The site on the archaeal DNA-binding protein D5R99_05780 posed a problem of mixed chemistry. Its helices set hydrophobic side chains among glutamines, and the loop between them carried both polar and charged groups. A binder had to cover the nonpolar surface while replacing the hydrogen bonds that buried polar groups would otherwise make with water.

Target sequence: MEDDELAELRQRRMAQMQQQQQAEAHEAEKQAQMDQQMQMVLMQYLEPEARERLNTIKLTKPDFARAVEQQIVILAQQGRLSSTQKITDAQLKQLLAQLVPQKKDFKIRRVG

Starting minibinder, 89 residues: SPTAGLTPEQLAAYRYSIKFQLILFKLQKKPNPINLRDAERKLAEAKRNPGAKNGPARIAKLQRDVKEYKRLAKMLKALIPELEREKKQ

The predicted pose of the binder on its target:
């Protein structure tokens, strides 16, 4: 009786671990699909140089870059952007400069 | 109020979205925050000078542009006072 109950507990534990692995794999696949769709939208609404600027910023400030990309996708889905008047690199550069909270680099860059 | 019932995190996201839109629309437009005047000027010019450059397809596009900019101008007019109040904090 206890040996059967212990075996059932081990079976449930193993099933939970397998289910967690499958859920993690499904979530990663879902995220990759969303990233691919986001990039397809960004190509429609950003000039190539502007896309390159965002990708470069993503290397150093990934959360900030993703927030900007998400806002562009949201506006595009709401019909507030034009695919024929894409966001230029100059427009994006000025937009980013106004969105970043200003920190004095002197405090952060004292060592550098 | 479009902000009624929002959590602090939702308010921050809402303010970020409004600030983003205001900045982007200004950058994509002339110094006037509403591109409507420019779109109306282009439409009026095209109607005054019909011809090969100002055919029906171009006039239809300019009419769509005017309609879209009227919609955007209404939205910006409603949003600017909220942004100015938030900047004082």
């Amino acid at each position: 009786m206890e040996d059967d109950e212990l075996a059932e507990l081990r079976q449930r534990r193993m099933a939970q671990m397998q289910q967690q692995q499958q859920a993690e794999a499904h979530e990663a696949e879902k995220q990759a699909q969303m990233d691919q769709q986001m990039q397809m939208v960004l190509m429609q609404y950003l000039e190539p140089e502007a896309r390159e600027r965002l990708n470069t910023i993503k290397l150093t400030k990934p959360d900030f870059a993703r927030a900007v990309e998400q806002q562009i996708v949201i506006l595009a889905q709401q019909g507030r952007l034009s695919s024929t008047q894409k966001i230029t690199d100059a427009q994006l550069k000025q937009l980013l400069a106004q969105l970043v909270p200003q920190k004095k680099d002197f405090k952060i860059r004292r060592v550098g | 109020s479009p902000t009624a019932g929002l959590t602090p995190e939702q308010l921050a996201a809402y303010r970020y979205s409004i600030k983003f839109q205001l900045i982007l629309f200004k950058l994509q437009k002339k110094p006037n925050p509403i591109n409507l005047r420019d779109a109306e000027r282009k439409l009026a010019e095209a109607k005054r000078n019909p011809g090969a450059k100002n055919g029906p397809a171009r006039i239809a596009k300019l009419q769509r542009d005017v309609k879209e900019y009227k919609r955007l101008a209404k939205m910006l007019k409603a949003l600017i006072p909220e942004l100015e109040r938030e900047k004082k904090q």

Every structure and every effect on binding described here was computed, and none was measured. Mutations were made only in the binder, each time on the best design so far, called the working design. The starting binder could not be placed reliably on the target, so its contacts were unknown.

## Design 1

Phe20 to Thr and Leu24 to Ile changed neighbouring turns of helix 1, where neither original residue had an established partner. Versus the working design, the pair was predicted to bind worse and was dropped. The variant's placement was also uncertain. Losing the aromatic ring may have mattered, as may adding two beta-branched residues, which tend to suit helices less well.

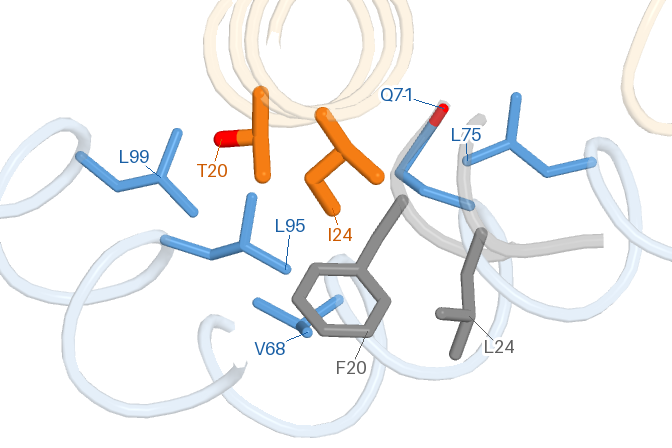
Phe20 to Thr and Leu24 to Ile near target Val68, Leu75 and Leu95, with the old binder laid onto the new pose, old side chains in gray, new ones in orange and target residues in blue. Each close-up shows one of several predicted models, with close polar atoms joined by dashes; the text counts only contacts that most of the models share.

## Design 2

Tyr16 to Ile and Phe20 to Gln replaced two aromatic residues in helix 1. Against the target, this variant was predicted to perform worse than the working design. No dependable contacts emerged. A loss of ring surface available for packing was plausible, but the two mutations could not be judged separately.

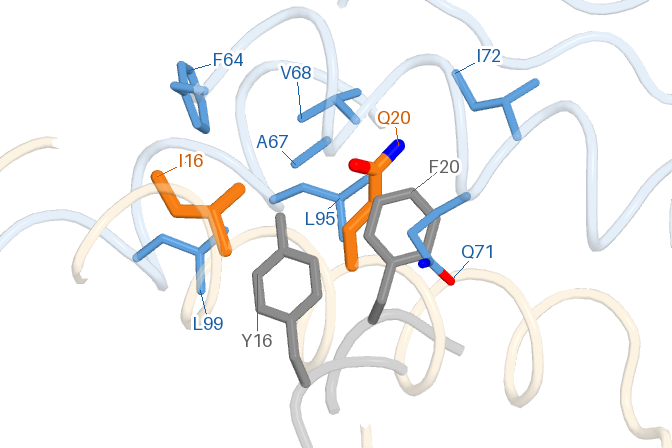
Tyr16 to Ile and Phe20 to Gln, with target residues including Ala67, Val68, Gln71 and Leu99.

## Design 3

Glu68 to Arg reversed a charge in helix 2. On a quick computational pass, it seemed roughly neutral for binding, and Glu68 was kept. The binding mode stayed unresolved, though tolerance of the reversal suggested that this charge contributed little in the starting binder.

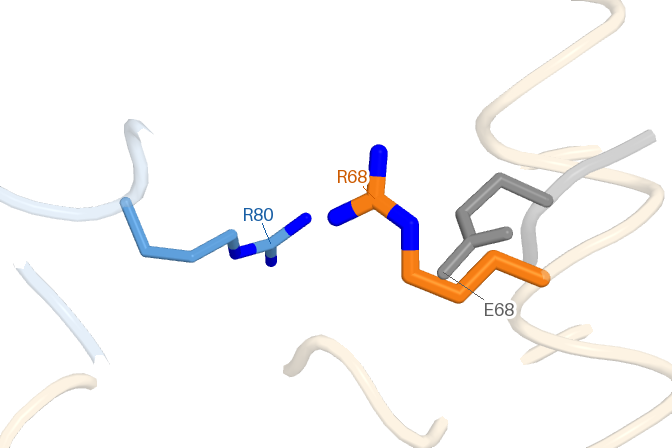
Glu68 to Arg beside target Arg80, with the old binder overlaid on the new pose.

## Design 4

Gln28 to Ser shortened a polar side chain in helix 1. Owing to this mutation, the modelled complex weakened, so Gln28 stayed. Neither residue could be assigned a partner. Serine can form hydrogen bonds, but it may have lacked the reach or helical preference of glutamine.

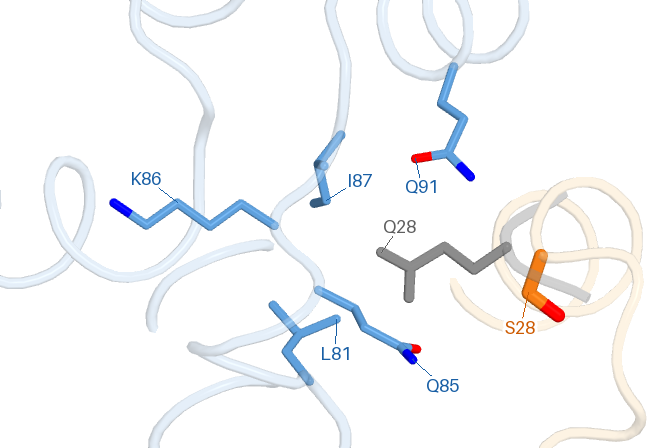
Gln28 to Ser, with target Leu81, Gln85, Lys86, Ile87 and Gln91.

## Design 5

Leu27 to His put a polar ring in place of an aliphatic side chain in helix 1. It left the binder's predicted hold on the target looser than that of the working design. Although the geometry was uncertain, the result fitted a position that preferred a nonpolar residue, since histidine is more costly to remove from water.

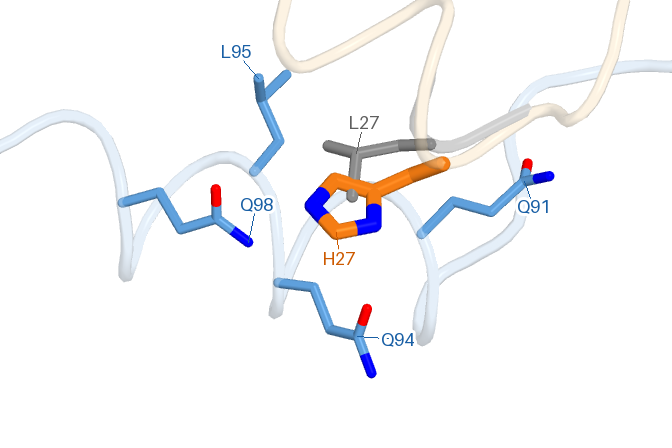
Leu27 to His, with target Gln91, Gln94, Leu95 and Gln98.

## Design 6

Phe20 to Asp and Gln21 to Glu introduced adjacent negative charges in helix 1. Computed binding was worse than for the working design, and no trustworthy arrangement appeared. Trading a hydrophobic ring for a carboxylate could have cost both packing and helix stability, although Glu21 may also have contributed.

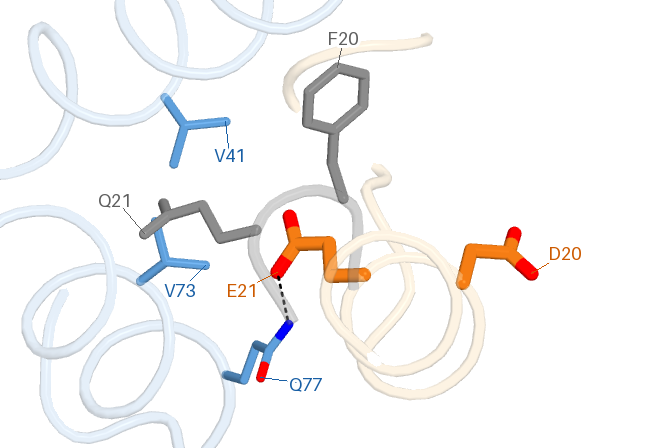
Phe20 to Asp and Gln21 to Glu near target Val41, Val73 and Gln77, with the old binder overlaid on the new pose.

## Design 7

Glu68 to Ile exchanged the helix 2 acid for a branched hydrocarbon. Against the target, the variant was expected to perform about on par with the working design, and it was not adopted. Its contacts remained unknown. With acidic, basic and nonpolar residues faring alike, position 68 appeared permissive in this background.

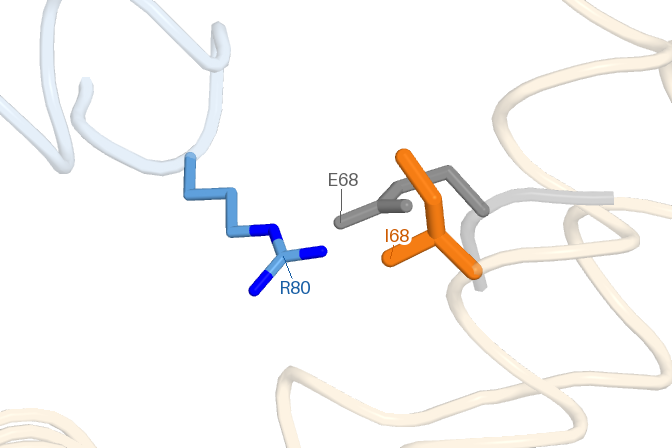
Glu68 to Ile beside target Arg80, with the old binder overlaid on the new pose.

## Design 8

Tyr16 to Ile was combined with Leu27 to His, about three turns along helix 1. In the calculation, the pair seemed to hurt binding and was set aside. There was no reliable interface to inspect. His27 had already been unfavorable alone, so the result said little about Ile16.

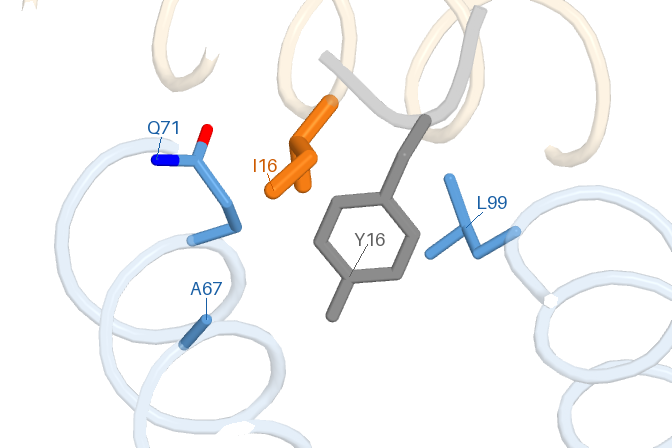
Tyr16 to Ile near target Ala67, Gln71 and Leu99, with the old binder overlaid on the new pose.

## Design 9

Phe20 to Trp enlarged the helix 1 ring, while Gln21 to Met replaced the adjacent amide with a thioether. With these mutations, the predicted complex weakened, and its geometry remained in doubt. Extra hydrophobic bulk was apparently not enough. Tryptophan may have been too large, or the hydrogen-bonding ability of Gln21 may have been missed.

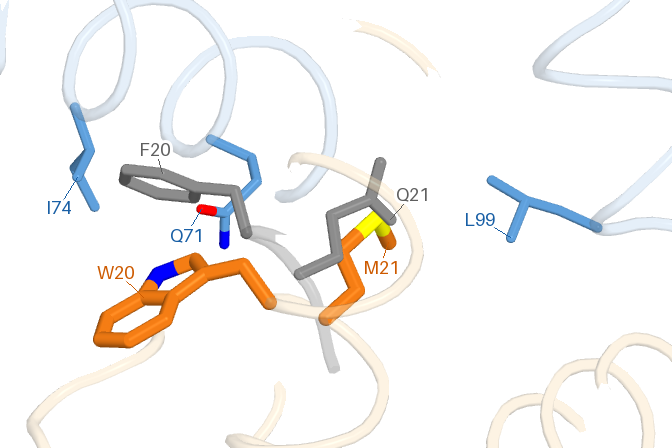
Phe20 to Trp and Gln21 to Met near target Gln71, Ile74 and Leu99, with the old binder overlaid on the new pose.

## Design 10

Glu82 to Ile removed a charge late in helix 2. It left the computed hold on the target about as it was, and Glu82 was retained. The position may have lain away from the interface, although the placement was too uncertain to establish that.

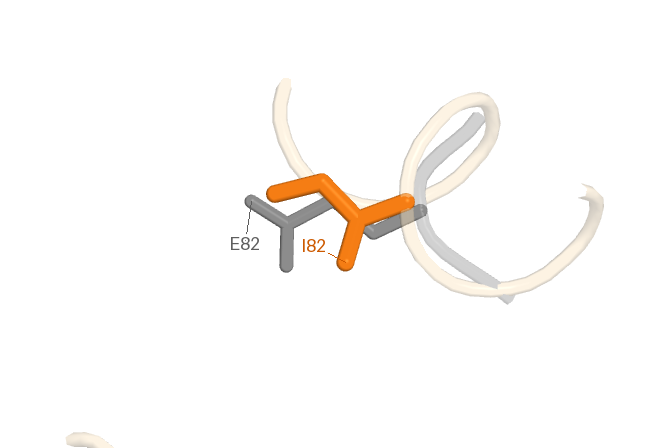
Glu82 to Ile, with the old binder overlaid on the new pose and no target residue near enough to draw.

## Design 11

Gln28 to His exchanged the flexible helix 1 amide for an imidazole ring. Versus the working design, it was predicted to bind worse, with no firm contacts to explain why. Together with the serine result, this suggested that position 28 needed something more specific than polarity, perhaps the length and hydrogen-bond geometry of glutamine.

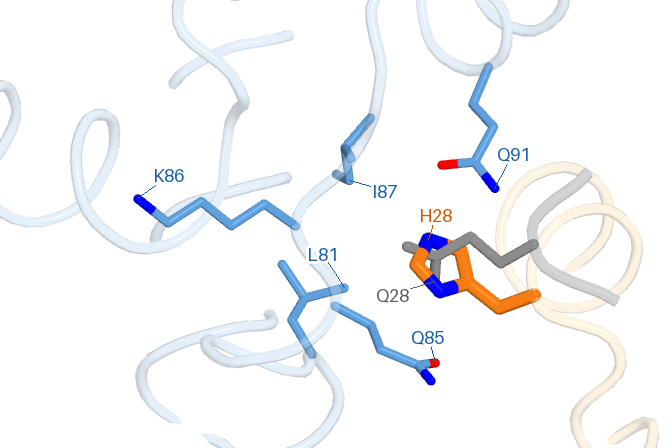
Gln28 to His, with target Leu81, Gln85, Lys86, Ile87 and Gln91.

## Design 12

Gln21 to Met and Gln28 to Asn removed one helix 1 amide and drew another closer to the backbone. Against the target, the modelled variant performed worse than the working design and found no convincing orientation. Reduced reach at position 28 would have fitted the earlier results, but Met21 could equally have been responsible.

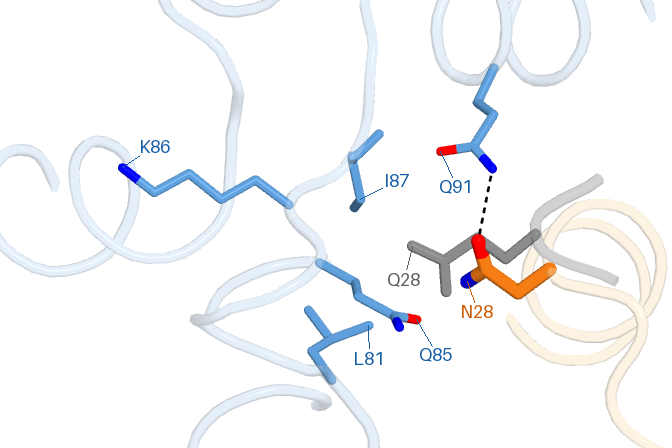
Gln28 to Asn, with target Leu81, Gln85, Lys86, Ile87 and Gln91.

## Design 13

Leu27 to His and Gln28 to Asn altered consecutive residues of helix 1. A quick look at the prediction suggested that they hurt binding, so the starting sequence remained the working design. Contacts were again unresolved, but the outcome agreed with the sensitivity each position had shown on its own.

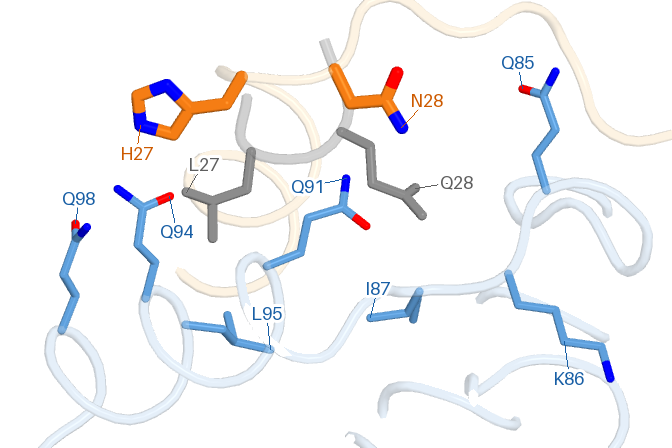
Leu27 to His and Gln28 to Asn, with target residues including Gln85, Ile87, Gln91 and Leu95.

## Design 14

Phe25 to Tyr added a hydroxyl in helix 1, and Tyr69 to Leu replaced a ring in helix 2. Neither old residue had known target contacts. Owing to these mutations, the predicted complex strengthened, and both were carried into a new working design.

The binder could now be placed on the target. Tyr25 only grazed target Arg80, and Leu69 had no persistent partner, so direct contacts did not explain the gain. An adjustment in how the binder's helices packed was possible, but neither mutation could be credited alone.

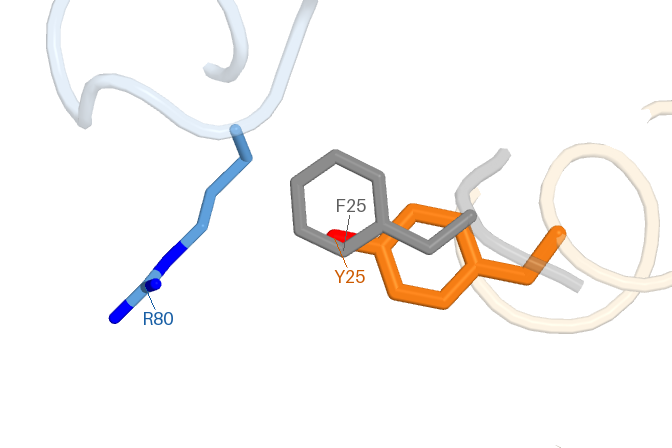
Phe25 to Tyr beside target Arg80.

## Design 15

Leu72 to Phe enlarged a helix 2 residue that had made no consistent contact with the target. It left the binder's predicted hold far tighter, and the variant became the working design.

Phe72 lay against Leu81, Ser82 and Gln85 of the target loop, and the binder shifted. Binder Gln21 gained a hydrogen bond to target Arg80, binder Tyr25 gained one to that arginine's backbone, and the backbone of binder Leu27 bonded to target Gln91. Binder Tyr16 left target Leu99, while binder Arg71 no longer pressed against target Arg80, ending a close approach of positive charges. The broad ring probably reached loop surface that leucine could not, favoring an orientation with better polar pairing and less repulsion.

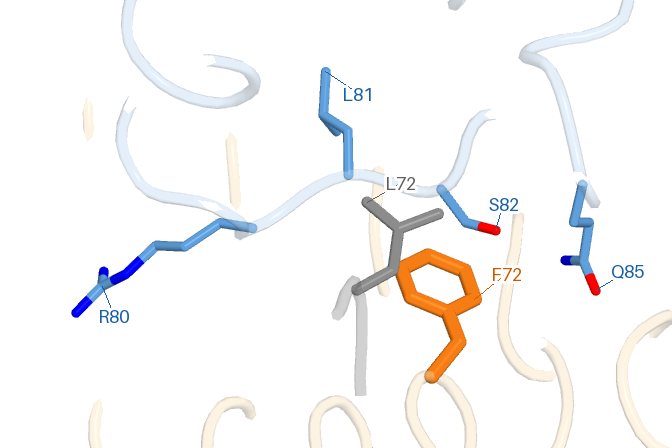
Leu72 to Phe near target Arg80, Leu81, Ser82 and Gln85, with the old binder overlaid on the new pose.

## Design 16

Lys19 to Arg kept the positive charge of a helix 1 residue that had only brushed target Gln98 and Leu99. Versus the working design, it was predicted to bind far worse, and Lys19 stayed.

Arg19 formed a hydrogen bond to the backbone of target Gln98, but the binder moved. Hydrogen bonds were lost from binder Tyr25 to the target Arg80 backbone, and from the backbones of binder Leu27 and Gln28 to target Gln91 and Gln85, respectively. Accommodating the larger guanidinium group may have pulled helix 1 out of alignment, at a cost that outweighed the local gain.

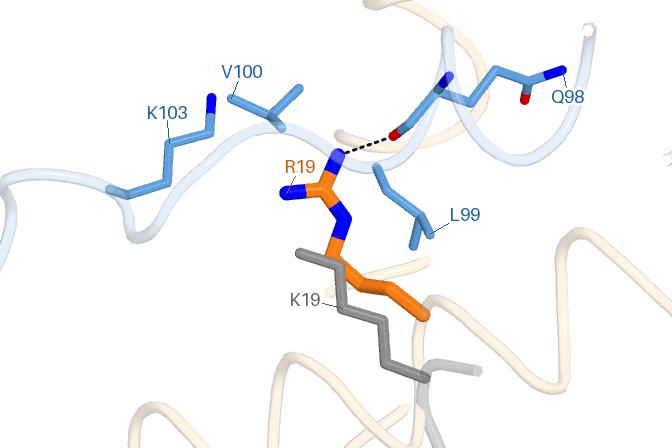
Lys19 to Arg, with target Gln98, Leu99, Val100 and Lys103.

## Design 17

Tyr25 to Met in helix 1 was paired with Glu68 to Gln in helix 2. Tyr25 had hydrogen-bonded to the backbone of target Arg80, while Glu68 had bonded to target Ser82 and rested against both it and target Thr84. Against the target, the variant was predicted to perform far worse than the working design, and neither mutation was kept.

The binder could no longer be positioned with confidence. Methionine lacked the hydroxyl for the backbone bond, which offered a likely explanation. Gln68 could not be cleared, however, because the earlier tolerance at that position came from a binder without a defined interface.

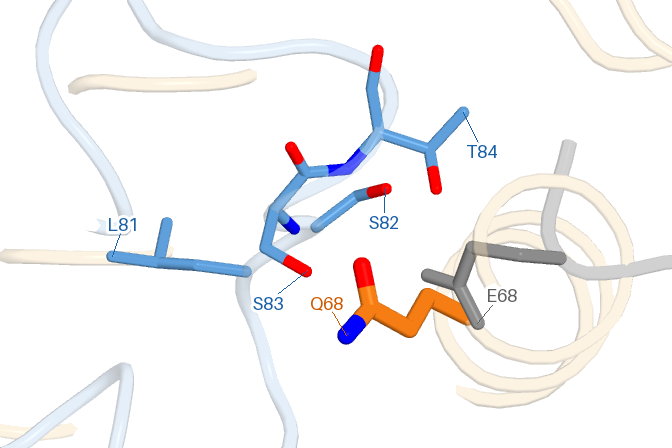
Glu68 to Gln near target Leu81, Ser82, Ser83 and Thr84, with the variant overlaid on the earlier design's pose.

## The resulting binder and the site's preferences

Design 15 was the best overall, carrying Phe25 to Tyr, Tyr69 to Leu and Leu72 to Phe. It was predicted to bind far better than the starting binder, through a confidently modelled interface.

Final sequence: SPTAGLTPEQLAAYRYSIKFQLILYKLQKKPNPINLRDAERKLAEAKRNPGAKNGPARIAKLQRDVKELKRFAKMLKALIPELEREKKQ

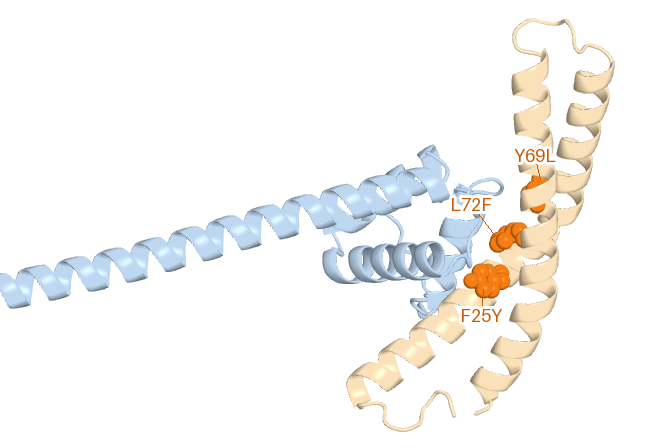
The whole final complex, with the target in pale blue, the binder in pale orange and side chains that differ from the start as orange spheres.

On helix 1, the predictions favored a hydrophobic face centred on Phe20, which nestled among target Val68, Gln71, Ile72, Leu75, Leu95 and Leu99. Binder Ile23 covered target Leu95 and Gln98, binder Leu24 met target Ile87, and binder Leu27 lay against target Gln91, Gln94 and Leu95. Hydroxyls and amides bordered this face. Binder Ser17 bonded to target Gln71, binder Gln21 and Tyr25 engaged target Arg80, and binder Gln28, Asn32 and Asn35 engaged target Gln85. In hindsight, this layout offered a reason for preferring nonpolar leucine at position 27 and a long amide at 28.

On helix 2, the predictions favored residues that fitted the target loop, most clearly the aromatic Phe72. Around it, binder Glu68 bonded to target Ser82, and binder Arg71 bonded to the backbone of target Gly79 and Leu81. Binder Asp65 and Leu69 rested on target Thr84, and binder Met75 and Leu79 on target Arg80.

The substitutions to avoid on individual evidence were Arg at binder position 19, His at 27, and Ser or His at 28. Replacing Phe20, Gln21 or Tyr25 was also disfavored, though tested only alongside other mutations. Overall, the predictions favored nonpolar packing on the target helices, an aromatic ring against the loop, and polar side chains that reached their partners without displacing the binder or crowding target Arg80 with positive charge.